# Side-chain edits to a minibinder against a *Macrostomum lignano* death domain-containing protein

A protein surface that mixes hydrocarbon and charge poses two problems at once: a binder must cover the nonpolar side chains while leaving nearby polar groups with either water or a partner. The largely helical site examined here, on a death domain-containing protein from *Macrostomum lignano*, placed methionine, leucine and valine among lysines and glutamates.

Target sequence: MESQTEQPEEQKEARVLTETSLLNLGKAVKQGDMKLYMLLNIPTVEIVRQKVRNEEFKMPEYGAAQKLLLYWKKMRKGAKENDIIRDLDNALRESGQEEIADIVSDRNRIDQEIVPELFVSA

Starting 64-residue minibinder: VSREDLTPEQEERLRRYTRRLLELAGPVSRIRARRTGRTVEEEFERALARIRDAVPASFDEVLQ

Modelled complex:
Amino acid sequence: MESQTEQPEEQKEARVLTETSLLNLGKAVKQGDMKLYMLLNIPTVEIVRQKVRNEEFKMPEYGAAQKLLLYWKKMRKGAKENDIIRDLDNALRESGQEEIADIVSDRNRIDQEIVPELFVSA
Amino acid sequence: VSREDLTPEQEERLRRYTRRLLELAGPVSRIRARRTGRTVEEEFERALARIRDAVPASFDEVLQ
């Protein structure tokens, strides 16, 4: 009958949360603003560290965003993916990036990765 | 590095980020209060403490 004691496949990684997706998202988010990272509850020391290191090593501005989003993904390891995605959506909207939040939400509904072409136009 | 000598450039970067964080503490605290159920004042004090812990010398300098 029902006897499958093993399972889980606990959860395939949602396509919007893959490393590729978060790297592409990091290039698209508003640069220079720390509000998104504060709302994601990334520790303030880490926000400062990545911004300072990014400037010190003369990396593109989006480099700090990429590292902070990947750090945030590691922070949330073990959380339910629906909660992780909801928190990302809320933080994007509350930091004034509603268009990016809509793109993330739409890609999640069709279970597809975030790709760079989504951000070029409009 | 051994103790806490920062170059002038490093100090200026930390001061700049500290000001940006302090400017955001109010707006972020209002949002967090709605989600956590704490008062805005409690969330603001928490936000200031996190900034102070992250950049203690710049925090004191910018606020003074």

Every structure and outcome was computed, with effects judged from predicted interfaces rather than measured. Each candidate was made from, and compared with, the best design up to that point, called the working design. Target residues are labelled as such; all others belong to the binder.

## V28I/I31H

V28I/I31H greatly underperformed the starting design in silico. In the first helix, V28 had rested against target M38 and L39, and I31 against target L39 and E94. The candidate could not be placed reliably, perhaps because this patch tolerated neither extra bulk nor a polar ring, although either edit alone might have sufficed.

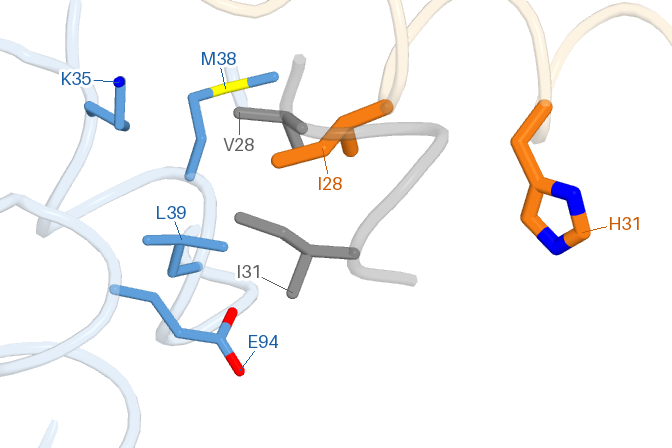
V28I/I31H near target K35, M38, L39 and E94, with old side chains gray, new ones orange and target residues blue. Only one of the repeated predictions is pictured each time, with dashes for its possible hydrogen bonds; the text counts only contacts that most of the models share.

## L14M

With L14M, predicted affinity increased sharply. L14, in the first helix, had only grazed target V48 and V52, whereas methionine packed against both. Its longer, flexible side chain probably reached a nonpolar surface that branched leucine could not cover. Although Y17 lost its packing against target E55, and L21 against target T44, this candidate became the working design.

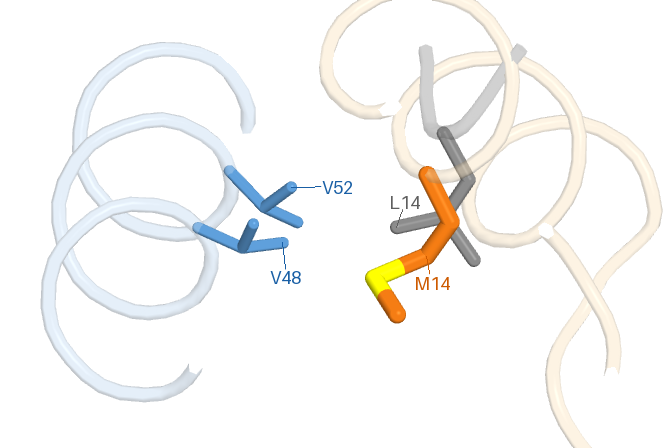
L14M beside target V48 and V52.

## Q10R/Y17H

Q10R/Y17H left predicted affinity essentially unchanged and was not retained. At position 10, a hydrogen bond to target E56 became a salt bridge. H17 kept tyrosine's hydrogen bond to target E55 but no longer covered target M34 or V52. The added charge pair may have offset the lost packing.

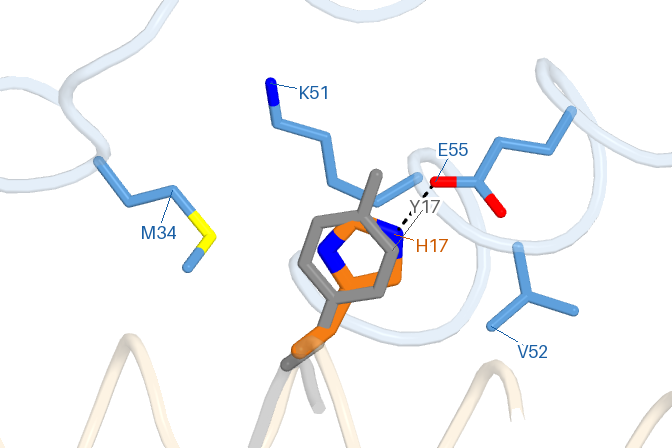
Y17H with target M34, K51, V52 and E55.

## I31M/R32F

I31M/R32F was predicted to impair binding severely, and no dependable complex emerged. R32 had donated hydrogen bonds to target N41 and the backbone of target M38, which a phenylalanine side chain cannot do. Methionine may also have disturbed the fit of position 31 against target L39 and E94.

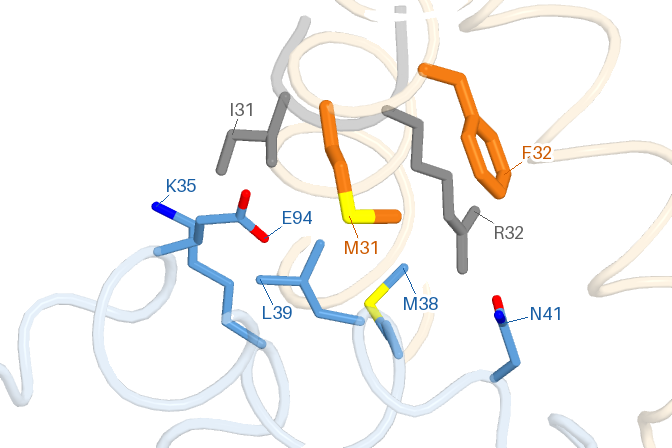
I31M/R32F, overlaid on the earlier pose, near target M38, L39, N41 and E94.

## M14L/R32L

Predicted affinity decreased steeply with M14L/R32L. Position 14 again scarcely reached target V48 and V52, while L32 exchanged arginine's hydrogen bonds for nonpolar contact with target L39. Because reversing L14M could itself explain a large loss, the cost of R32L remained uncertain.

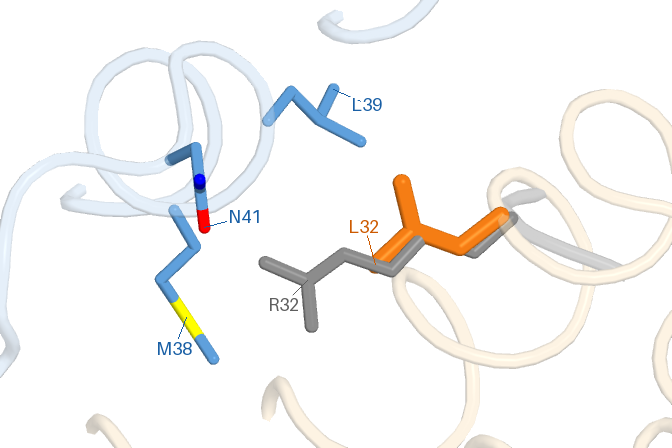
R32L beside target M38, L39 and N41.

## P27Q/A54G

P27Q/A54G performed about as well as the working design in silico and was set aside. Q27 formed a hydrogen bond to target K35, which proline had only brushed. In the second helix, glycine removed the methyl group that A54 had laid against target T44 and V45. The two effects may have cancelled, or both may have been small.

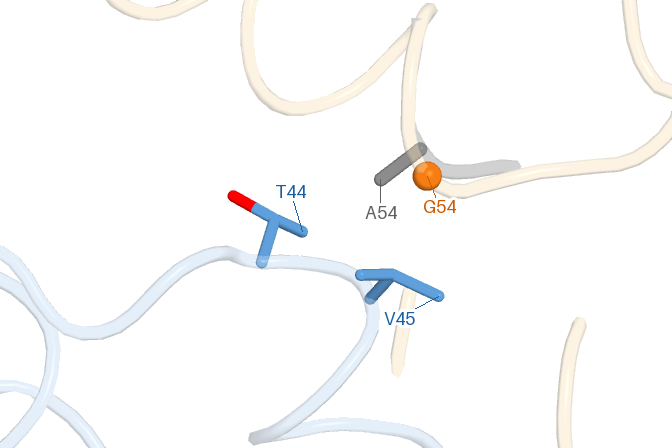
A54G with target T44 and V45.

## R35L

The single edit R35L caused a large decrease in predicted affinity. Arginine had lain against target N90 and formed a salt bridge with target E94; with leucine, the binder's placement became uncertain. A shorter, uncharged side chain was presumably a poor partner for this polar end of the site.

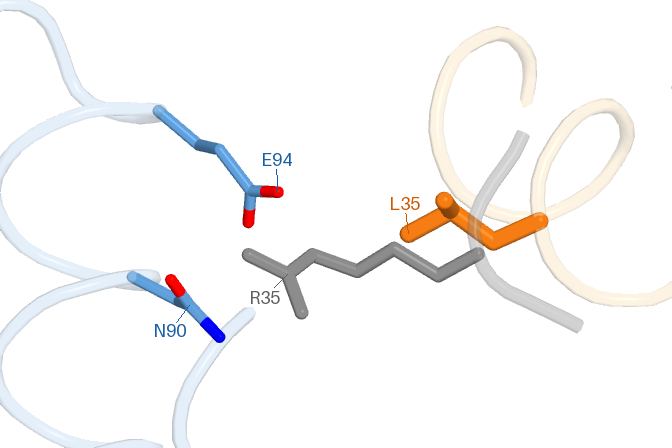
R35L, overlaid on the earlier pose, near target N90 and E94.

## R13A/R32Q

R13A/R32Q underperformed in silico. Alanine gave up the salt bridge to target E55 and most of the packing against target V52, E55 and E56. Q32 still hydrogen-bonded to target N41, but not to the backbone of target M38. Both edits removed polar interactions, so neither could be assigned the whole loss.

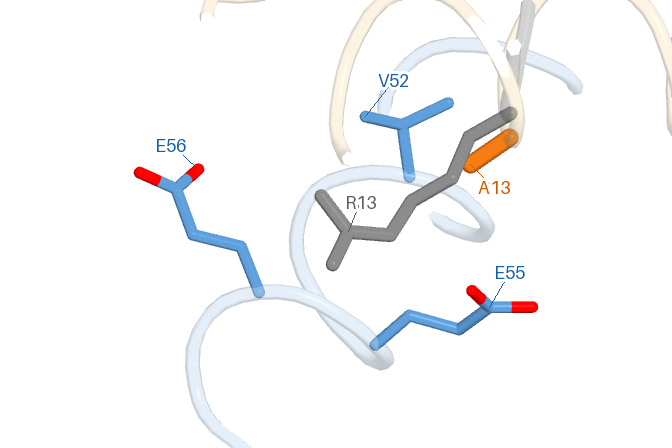
R13A beside target V52, E55 and E56.

## L24V/V28N

L24V/V28N was predicted to impair binding greatly and gave no credible bound arrangement. L24 and V28, a helical turn apart, had together covered target M34, K35, M38 and L39. Placing a β-branched residue at one position and a polar amide at the other probably disrupted this largely hydrophobic contact.

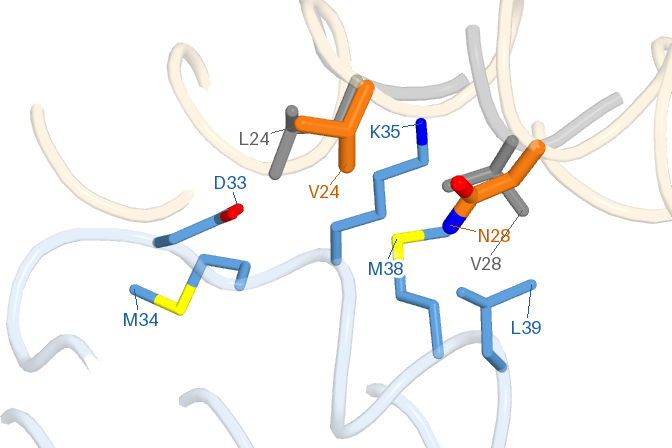
L24V/V28N near target M34, K35, M38 and L39.

## L21S/I51Y

In silico, L21S/I51Y underperformed by a wide margin, leaving the binding geometry unresolved. Serine removed the hydrocarbon with which L21 had met target M34 and M38. I51, in the second helix, had made only marginal contact with target T44, but a bulky tyrosine there might also have crowded its neighbours.

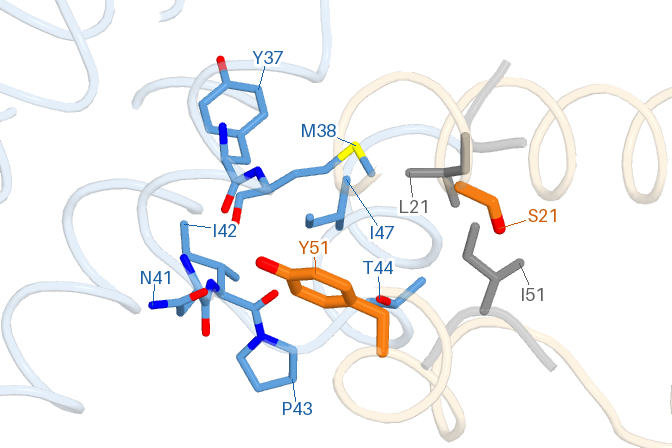
L21S/I51Y, overlaid on the earlier pose, near target M38, T44 and I47.

## M14H/R16M

Predicted affinity decreased markedly with M14H/R16M. M16 lost arginine's salt bridge to target E55 and found no lasting contact, while R13 lost packing against target E55 and E56. Histidine still touched target V48 and V52, although its polar ring may have suited those valines less well than methionine.

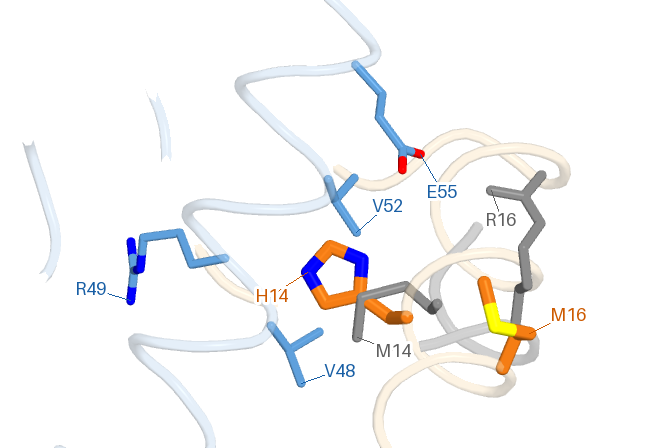
M14H/R16M with target V48, V52 and E55.

## R16M/A25R

R16M/A25R was predicted to impair binding. The salt bridge from position 16 to target E55 disappeared again, and R25, like alanine, hardly reached target M38. This pointed to a useful role for R16, while the milder loss than with M14H/R16M suggested that histidine had carried a cost of its own.

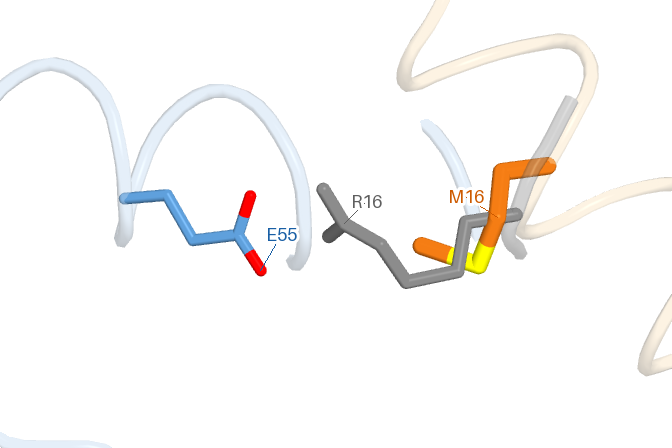
R16M beside target E55.

## Y17F/L24S

Y17F/L24S heavily underperformed in silico, with no trustworthy placement on the target. Phenylalanine lacked the hydroxyl available to Y17 for hydrogen bonding with target E55. Serine put a small polar group where L24 had covered target M34, K35 and M38. The two contributions could not be separated.

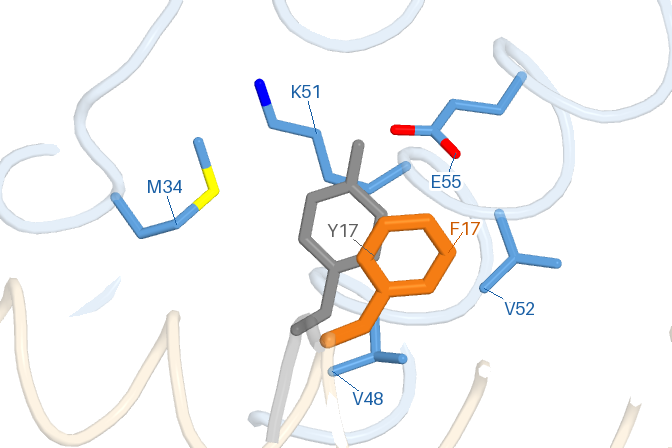
Y17F near target M34, K51, V52 and E55.

## V28M/A54T

A large decrease in predicted affinity followed V28M/A54T. Both edits enlarged side chains already in contact, V28 with target M38 and L39, and A54 with target T44 and V45. Crowding was a plausible cause, but the modelled complex was too uncertain to show it.

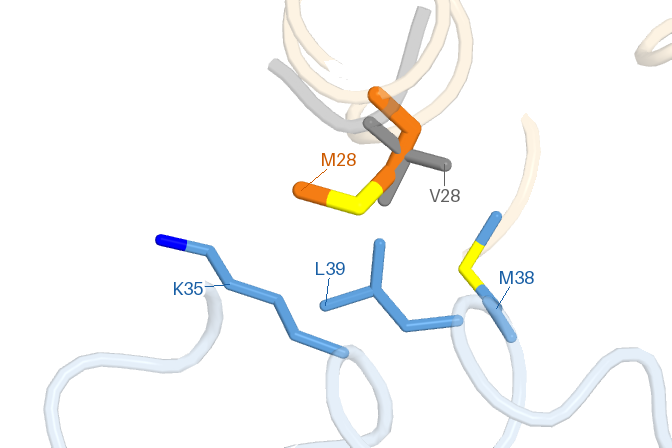
V28M with target K35, M38 and L39.

## L24V

L24V alone was predicted to impair binding severely. Valine stayed against target K35 and M38 but lost target M34. Its branching next to the backbone, generally unfavorable in a helix, may also have fitted poorly here. This edit could therefore have accounted for the earlier L24V/V28N result.

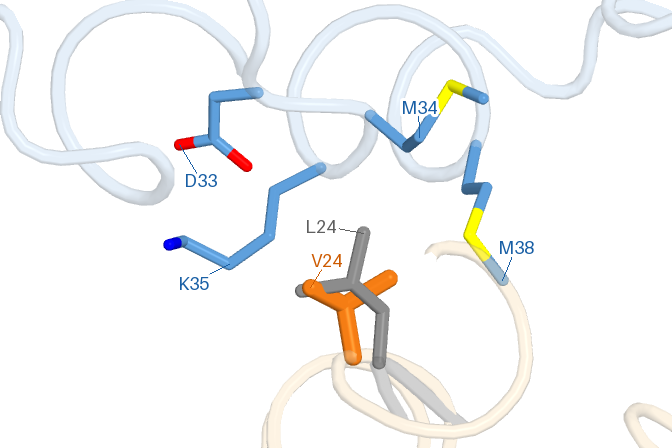
L24V beside target M34, K35 and M38.

## Y17I/L24A

Y17I/L24A outperformed the working design in silico and replaced it. I17 retained packing against target K51 and V52 without the hydrogen bond to target E55. A24 lost target M38 but, unlike valine, kept target M34; meanwhile, L21 gained contact with target T44, and P27 with target K35. Compact, helix-favoring alanine may have let the helix settle differently, although neither edit was tested alone.

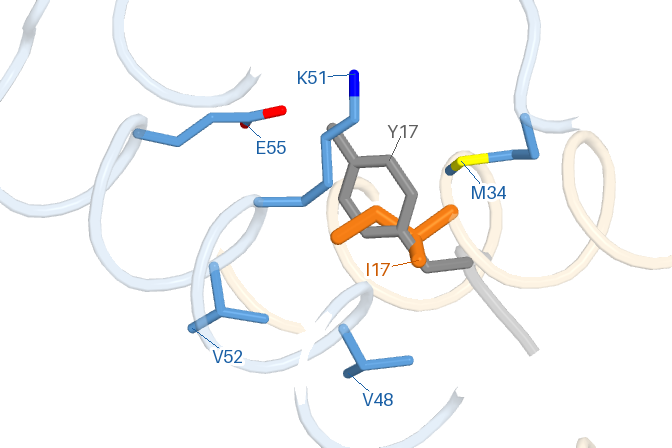
Y17I near target M34, K51, V52 and E55.

## A24L/V28N

With A24L/V28N, predicted affinity decreased drastically, and no well-defined complex formed. Leucine had been tolerated at position 24 earlier, albeit alongside Y17. The likelier cause was therefore asparagine, which brought a polar amide to where V28 had nestled among target K35, M38 and L39.

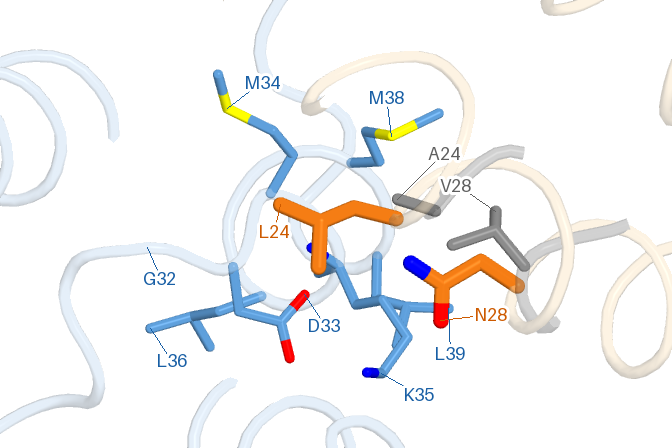
A24L/V28N, overlaid on the earlier pose, near target M34, K35, M38 and L39.

## R13K/M14W

R13K/M14W greatly underperformed in silico. Lysine preserved the positive charge but lost the salt bridge to target E55. Tryptophan contacted target V48 and V52, yet the binder shifted and R32 lost its hydrogen bond to target N41. The large ring may have displaced the helix, or lysine may have anchored it less well.

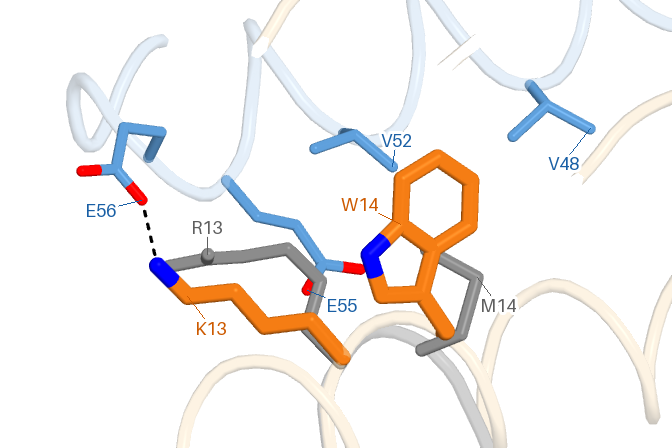
R13K/M14W with target V48, V52, E55 and E56.

## The resulting design and the target's preferences

The best design overall carried L14M/Y17I/L24A and far outperformed the starting design in silico.

Final sequence: VSREDLTPEQEERMRRITRRLLEAAGPVSRIRARRTGRTVEEEFERALARIRDAVPASFDEVLQ

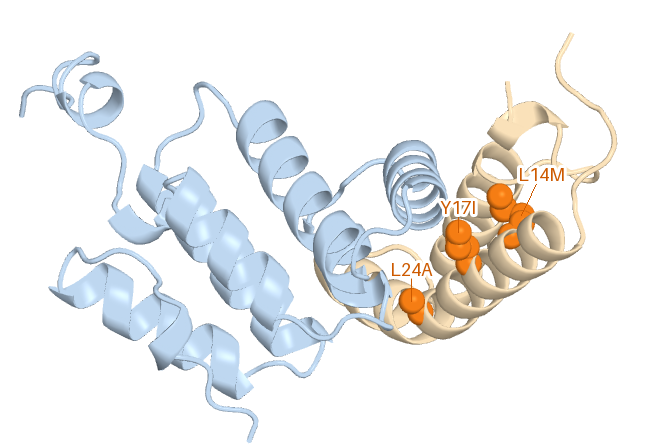
The final complex, with the target pale blue, the binder pale orange and side chains that differ from the start as orange spheres.

The predictions favored a first helix with a nonpolar middle and arginines toward both ends. In the middle, they preferred flexible methionine at position 14 against target V48, and isoleucine at 17, facing target K51 and V52, combined with alanine at 24, facing target M34 and K35. L21, V28 and I31 extended the hydrophobic face across target M34, M38 and L39, while A54 in the second helix met target T44 and V45. At the ends, R13 and R16 paired with target E55, R32 hydrogen-bonded to target N41 and the target M38 backbone, and R35 paired with target E94. R20 added a salt bridge to target E61.

The predictions most clearly disfavored valine at 24 and leucine at 14 or 35, each isolated by a single edit. Paired edits also argued, less conclusively, against replacing R13, R16 or R32, introducing polar residues at 21, 28 or 31, enlarging V28, or placing a ring at 14.